Engineering an antibody Fv against a TerB family protein

A tryptophan stood out on one helix of the target, a TerB family tellurite resistance protein from Myxococcota, its broad ring flanked by a glutamate and an aspartate. The binder set against this site was an antibody Fv. None of the designs was made or assayed; their structures and binding effects were all predicted.

Target sequence: MSYHRAVTFDDLEEGERIALMGLVRLMVHVDGEFSREEVQALSGLARDLGAARFWASMSEVQTMEVGDLTAIVGEVARPEIREWMYGVLLGIAAVDGIADGESELLGWLMDAWSLGD

Starting Fv: VH: DVQLQESGPSLVKPSQTLSLTCSVTGDSVTRGMWSWIRKFPGNRLEYMGYVFVGGLTAYNPSLKSRISITRDTSKNQYYLDLNSVTTEDTATYYCANLGRDYWGQGTLVTVSA VL: DIVLTQSPATLSVTPGNSVSLSCRASQSVSDNLHWYQQKSHESPRLLIKYASTLQSGIPSRFRGRGRGTRFRLSINSVETEDFGMYFCQQDKSWPYTFGGGTKLEIK

Predicted starting complex, target first:
């Protein structure tokens, strides 16, 4: 059996926080708008990570271009953080059925982080 | 094997819209970043823009009000529309996926009255 | 926009000799700098990814180095098949840009 520790915002390196916030922003963008259920899931994540810092960090990524976010995602190196982030994003996407754009983004992320191997 | 093939007119009149198609075989346009790049006379390359997963786009600011890049996932194609062309838009146009080093053969488009 | 300045614009070399091509960025691109070769009537081809990673199928006589703002592409013992255009390209910051190119030609 493996031990799984709850991840907080302080457990993430700065680049990892920006990658998480950027991926959440990309997911909203490819879906158009988050459903009520997805907003609730996102609010739960924010509470679990530390809501004040989560929402402050979200504002940092609002001005970044899509390509710049993908470069930062590529810089996330720690396997356990990759797996955790993928699981978080999948969980948000799946609350009311995964949209096509969300599926494409998750597929891209799986390839970028070699998670399907 | 992956192949990218540009198609469209080779001659366009000023003020018209340049429309090109990239047909992709061997990989899916849903995977990664699919771009249009052009090479001017004199060998200058310009990255024009891309379409990414979910249909997300980014356009070079030098072209922003004139450029549109779209895709059709059922046909596995993506497209360039460049509005209001001038003779300065004469170039060889490439479709490309730089992350995977896919390039089309390029198509010369001449803008001339 | 990040400007990539390549020098020299033209480099004449006798086959068998070695050369070095320069690419300078107007601001740091970290290692997000890639090298392409384009021969006459061909599409560009990726030689070096992330400043120094030689791509599969590219001869080992090609070598890239650099980080930040200054990058070089070296070709040891130039072969006749190496003549053509060489471009650096950055994808650190949007819009992505190419250098102006270096033409490698026979002396």

Residues were numbered sequentially along each chain, without an antibody numbering scheme. At the start, heavy F52, V53 and L56 of CDR-H2 lay against the target, with heavy F52 on that tryptophan, W108. Heavy R31 and R71 formed salt bridges with target D111 and E104, respectively. Each mutant was built from the best design so far, the incumbent, and compared with it.

Mutant 1. The change was L to F at heavy position 56, where leucine rested on target H29 and V30. Per the modelling, it appeared to compromise binding severely, and the starting design stayed. No reliable pose emerged, so new contacts could not be read. A rigid ring may have suited this patch less well than a branched aliphatic chain.

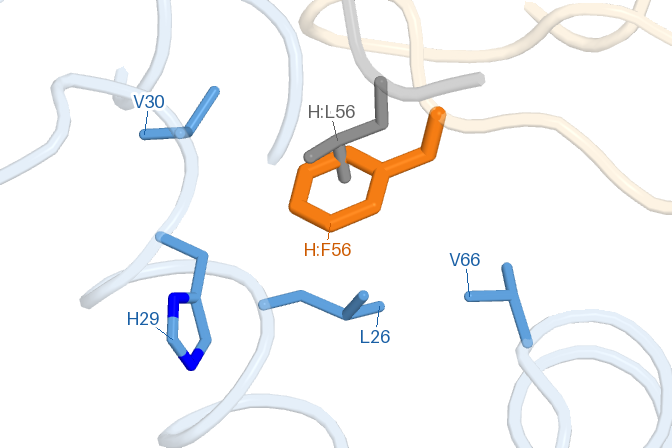
L to F at heavy position 56, with the old side chain gray, the new one orange, and target L26, H29, V30 and V66 blue. The close-ups each come from a single predicted structure, whose polar contacts are dashed; some don't hold up in repeat predictions, and the text doesn't count them.

Mutant 2. Three changes came together: M to S at heavy position 33, L to Q at heavy 56, and W to F at light 94. The leucine lay on target H29 and V30, while the methionine grazed target T70 and the tryptophan target D68. Predicted affinity turned out far lower, and all were dropped. The complex could not be placed with confidence. Polar glutamine beside target V30 was a plausible cause, though no change was isolated.

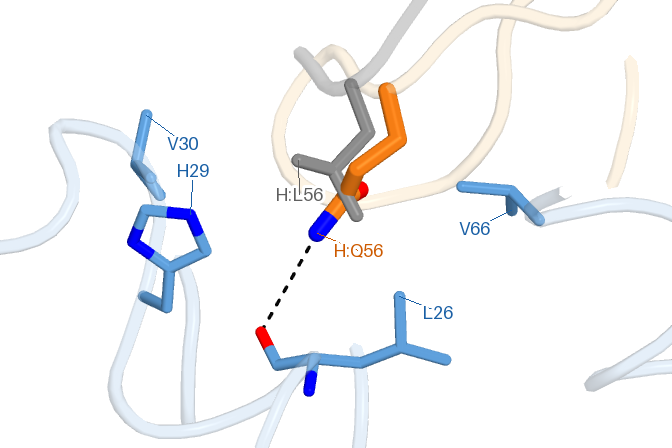
L to Q at heavy position 56, with target L26, H29, V30 and V66.

Mutant 3. Next came T to R at heavy position 30, whose threonine leaned on target E104. Computed affinity for the target worsened greatly, and the incumbent stood. No dependable structure resulted. Arginine near glutamate is ordinarily favorable, and the contacts did not explain the loss in this background.

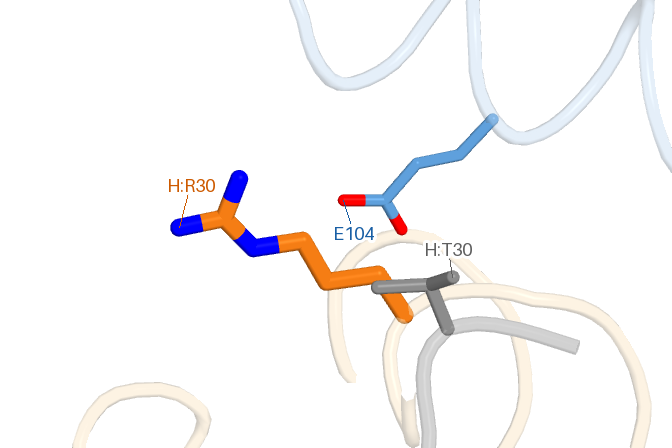
T to R at heavy position 30, with target E104.

Mutant 4. The light chain received S to Y at position 93 and Y to L at position 96. The serine had no steady partner, and the tyrosine only brushed target G67. Incorporating both was predicted to leave affinity about the same, and neither was kept. Neither new residue held a contact, although heavy M33 settled against target W108. The two positions apparently contributed little at this stage.

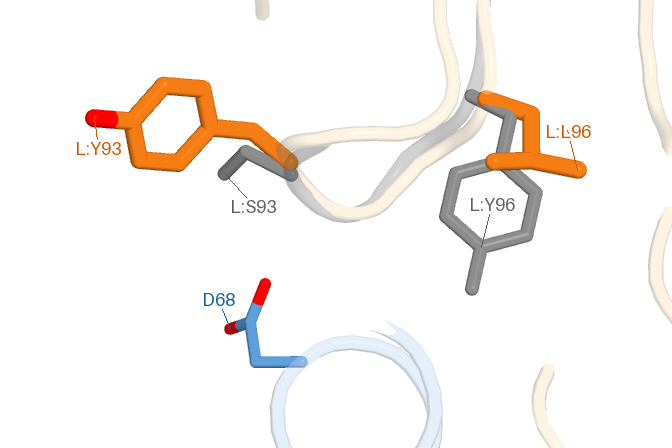
S to Y at light position 93 and Y to L at light 96, with target D68.

Mutant 5. The change was V to K at heavy position 53, where valine sat against target E104 and L105. In predicted binding, the mutant was badly impaired, and it was discarded. Its pose was uncertain. Despite the nearby glutamate, a long, charged chain probably fitted poorly where a compact one had met the target's leucine.

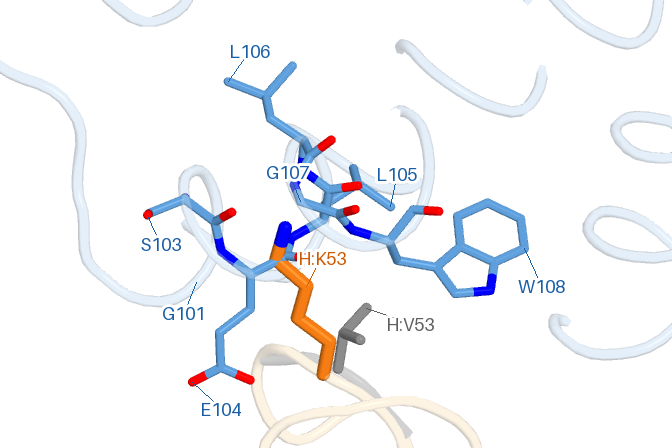
V to K at heavy position 53, with target residues including E104, L105 and W108.

Mutant 6. The change was N to H at light position 32, which had no lasting contact with the target. Per the prediction, it appeared to boost binding, and the mutant became the incumbent. The histidine lay against target E75, as light K92 now did, and heavy M33 met target W108. The larger polar ring probably reached a surface that asparagine had missed.

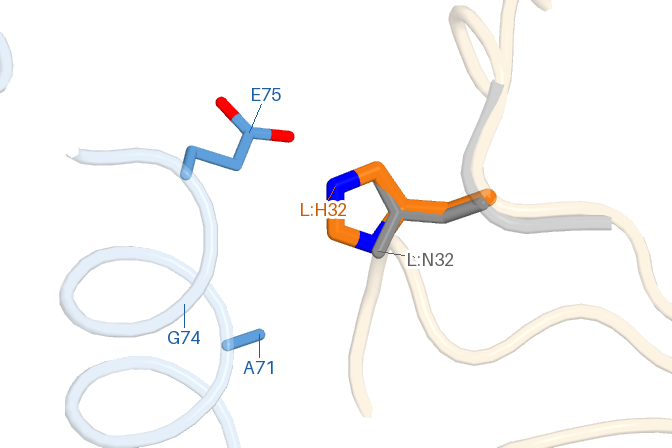
N to H at light position 32, with target A71, G74 and E75.

Mutant 7. The heavy chain took T to R at position 30 and G to R at position 54. The threonine touched target E104, and the glycine's backbone hydrogen-bonded to it. Modelled affinity turned out essentially unchanged, so the incumbent remained. Heavy R30 formed a salt bridge with target E104. Heavy R54 kept the backbone bond, lay on target G101 and hydrogen-bonded to the backbone of target L26 and M27, while heavy L56 traded target H29 for V66. Gains and costs may have cancelled.

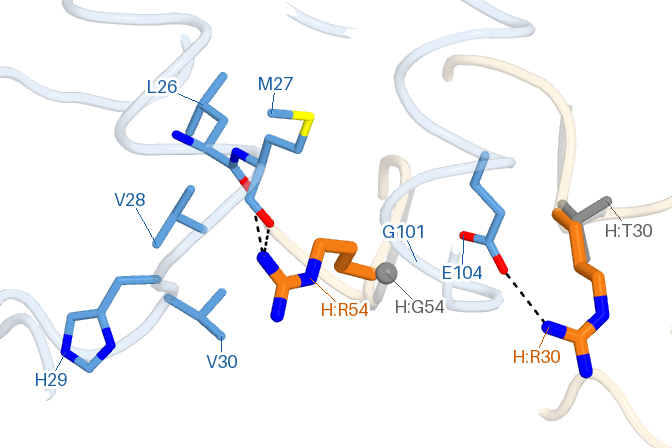
T to R at heavy position 30 and G to R at heavy 54, with target residues including L26, M27, G101 and E104.

Mutant 8. L to F at heavy position 56 was tried with light H32 in place, the leucine now touching target L26, H29 and V30. Predicted affinity for the target worsened, and leucine stayed. Phenylalanine met the same residues, so its extra bulk found no new partner. Together with mutant 1, this suggested that shape mattered here as well as hydrophobicity.

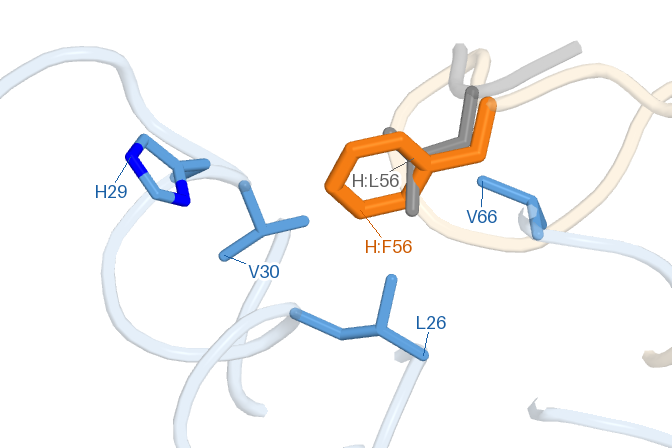
L to F at heavy position 56, with target L26, H29, V30 and V66.

Mutant 9. The change was F to Y at heavy position 52, whose ring nestled against target V66, T70 and W108. Incorporating it was expected to reduce affinity sharply, and it was not kept. No trustworthy pose was found. The added hydroxyl may have been crowded, or buried without a hydrogen-bond partner, on this largely nonpolar surface.

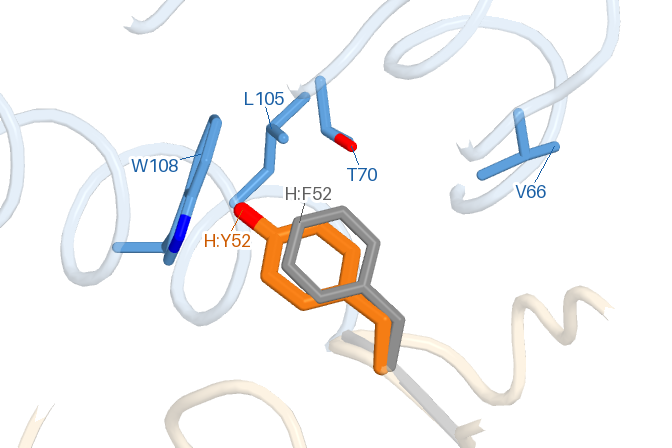
F to Y at heavy position 52, with target V66, T70, L105 and W108.

Mutant 10. This mutant combined M to P at heavy position 33, K to R at light 92 and S to K at light 93. The methionine lay on target T70 and W108, the lysine paired with target E75, and the serine had no stable contact. In computed binding, the mutant was improved, and it became the incumbent. Light K93 gained a salt bridge with target D68, light R92 preserved the one with target E75, and heavy P33 only skimmed target W108. Nearby, light H32 reached target A71, light W94 shifted from target D68 to E65, and heavy Y50 moved its hydrogen bond from target T70 to the G67 backbone. The new charge pair plausibly helped, but the changes were not separated.

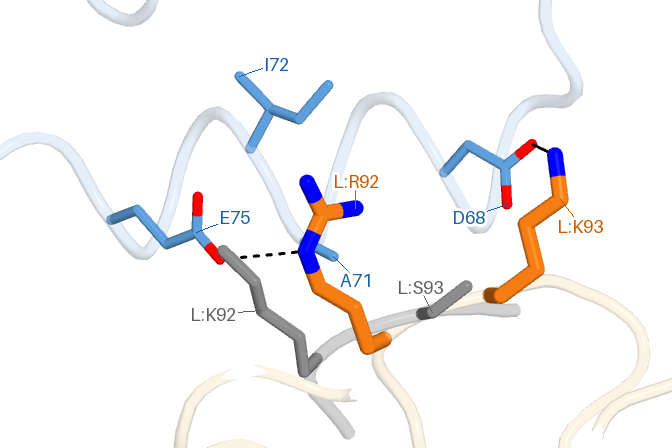
K to R at light position 92 and S to K at light 93, with target D68, A71, I72 and E75.

Mutant 11. T to R at heavy position 30 was paired with S to N at light position 30. The threonine rested on target E104, and the serine scarcely reached target E75. Per the modelling, the pair appeared to strengthen binding, and both were carried forward. The arginine added a salt bridge to target E104, and the asparagine hydrogen-bonded to target E75. Either could have helped. Given mutants 3 and 7, the arginine's effect seemed to depend on the rest of the binder.

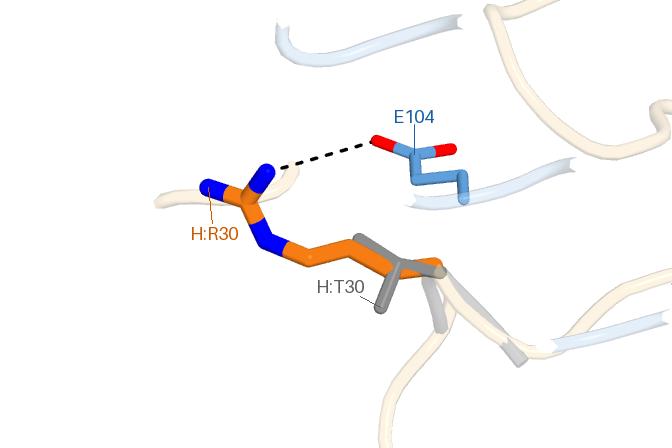
T to R at heavy position 30, with target E104.

Mutant 12. The change was D to E at light position 91, which made glancing contact with target A71. Predicted affinity turned out about the same, and aspartate stayed. Glutamate touched that alanine just as lightly, so a longer chain of the same charge apparently offered nothing new.

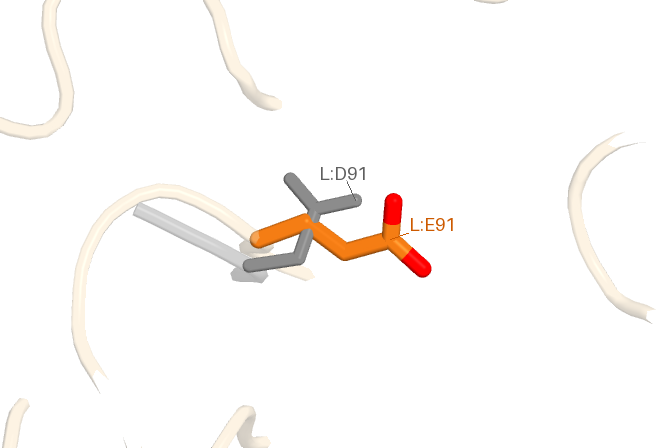
D to E at light position 91, with no target residue close enough to be drawn.

Mutant 13. Next came V to L at heavy position 53 and Y to D at light position 96. The valine met target E104 and L105; the tyrosine lay on target G67 and hydrogen-bonded to its backbone. Computed affinity worsened markedly, and both changes were dropped. The leucine also reached target V30 and W108, but heavy L56 lost target V30, and the aspartate held no contact. Crowding in CDR-H2, loss of the tyrosine or added negative charge near an acidic surface could each have been responsible.

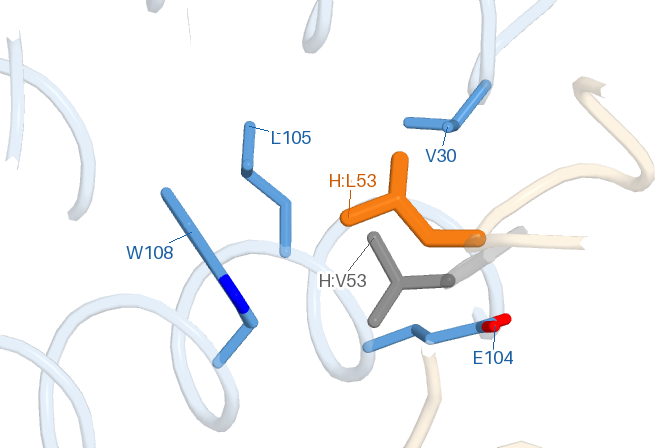
V to L at heavy position 53, with target V30, E104, L105 and W108.

Mutant 14. The heavy chain received G to R at position 32 and G to K at position 54. The first glycine grazed target W108, and the second bonded through its backbone to target E104. Incorporating both was predicted to reduce affinity steeply, and the incumbent stood. Heavy R32 formed a salt bridge with target D111, while heavy K54 kept the backbone bond and touched target V30 and G101. Among other shifts, however, heavy Y50 lost target G67, heavy F52 lost target V66, and light H32 lost target A71. The added bulk may have displaced the interface, although arginine at heavy 54 had been tolerated in mutant 7.

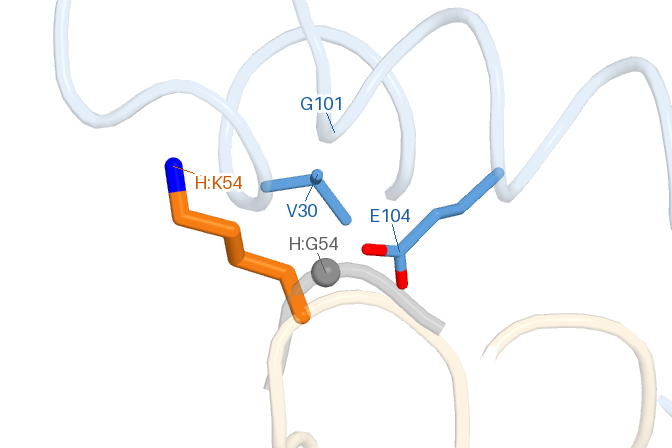
G to K at heavy position 54, with target V30, G101 and E104.

Mutant 15. The change was F to E at heavy position 52, the ring lying against target V66, T70 and W108. In modelled binding, the mutant was severely impaired, and phenylalanine stayed. The pose was too uncertain to interpret. As with tyrosine, a polar group probably suited this patch poorly, and here the ring was gone as well.

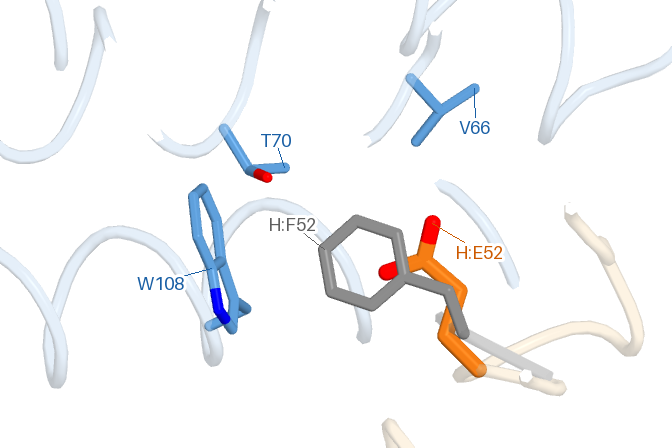
F to E at heavy position 52, with target V66, T70 and W108.

Mutant 16. The change was W to H at light position 94, which rested on target E65 and made a backbone hydrogen bond to target D68. Per the prediction, it appeared to be neutral, and the incumbent was retained. Histidine kept both interactions, though light Y96 lost its hold on target G67. A smaller ring seemed sufficient here.

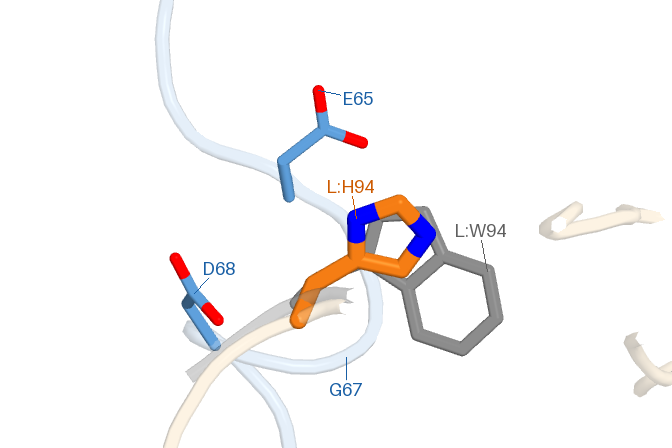
W to H at light position 94, with target E65, G67 and D68.

The best design overall was mutant 11, which had a confidently modelled interface and was predicted to bind far better than the start. It had accumulated heavy R30 and P33, and light N30, H32, R92 and K93.

Final Fv: VH: DVQLQESGPSLVKPSQTLSLTCSVTGDSVRRGPWSWIRKFPGNRLEYMGYVFVGGLTAYNPSLKSRISITRDTSKNQYYLDLNSVTTEDTATYYCANLGRDYWGQGTLVTVSA VL: DIVLTQSPATLSVTPGNSVSLSCRASQSVNDHLHWYQQKSHESPRLLIKYASTLQSGIPSRFRGRGRGTRFRLSINSVETEDFGMYFCQQDRKWPYTFGGGTKLEIK

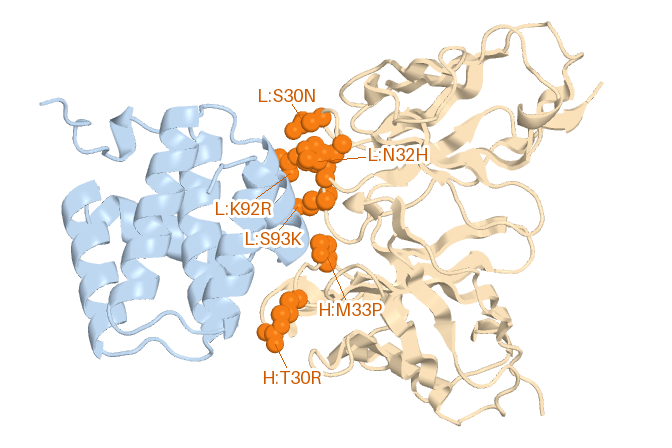
The whole final complex, with the target pale blue, the binder pale orange, and side chains that differ from the start as orange spheres.

The predictions favored a closely fitted hydrophobic center in CDR-H2: phenylalanine at heavy 52 against target V66, T70 and W108, compact valine at heavy 53 against target E104 and L105, and leucine at heavy 56 against target H29 and V30. Beside these, the backbone of heavy G54 hydrogen-bonded to target E104, and heavy Y50 and light Y96 to the backbone of target G67.

Around that center, they favored basic and hydrogen-bonding side chains facing the target's acids. Heavy R30 and R71 met target E104, heavy R31 and R100 met target D111, light K93 met target D68, and light N30, H32 and R92 gathered around target E75. Every predicted gain included a new light-chain contact with this acidic rim, while light 91 and 94 tolerated related side chains.

The predictions disfavored every mutant with a bulkier, polar or charged residue at heavy 52, 53 or 56, as well as long basic side chains at heavy 32 and 54 together. A new salt bridge was no guarantee of better predicted binding, and charge at the rim seemed most useful when the center kept its fit.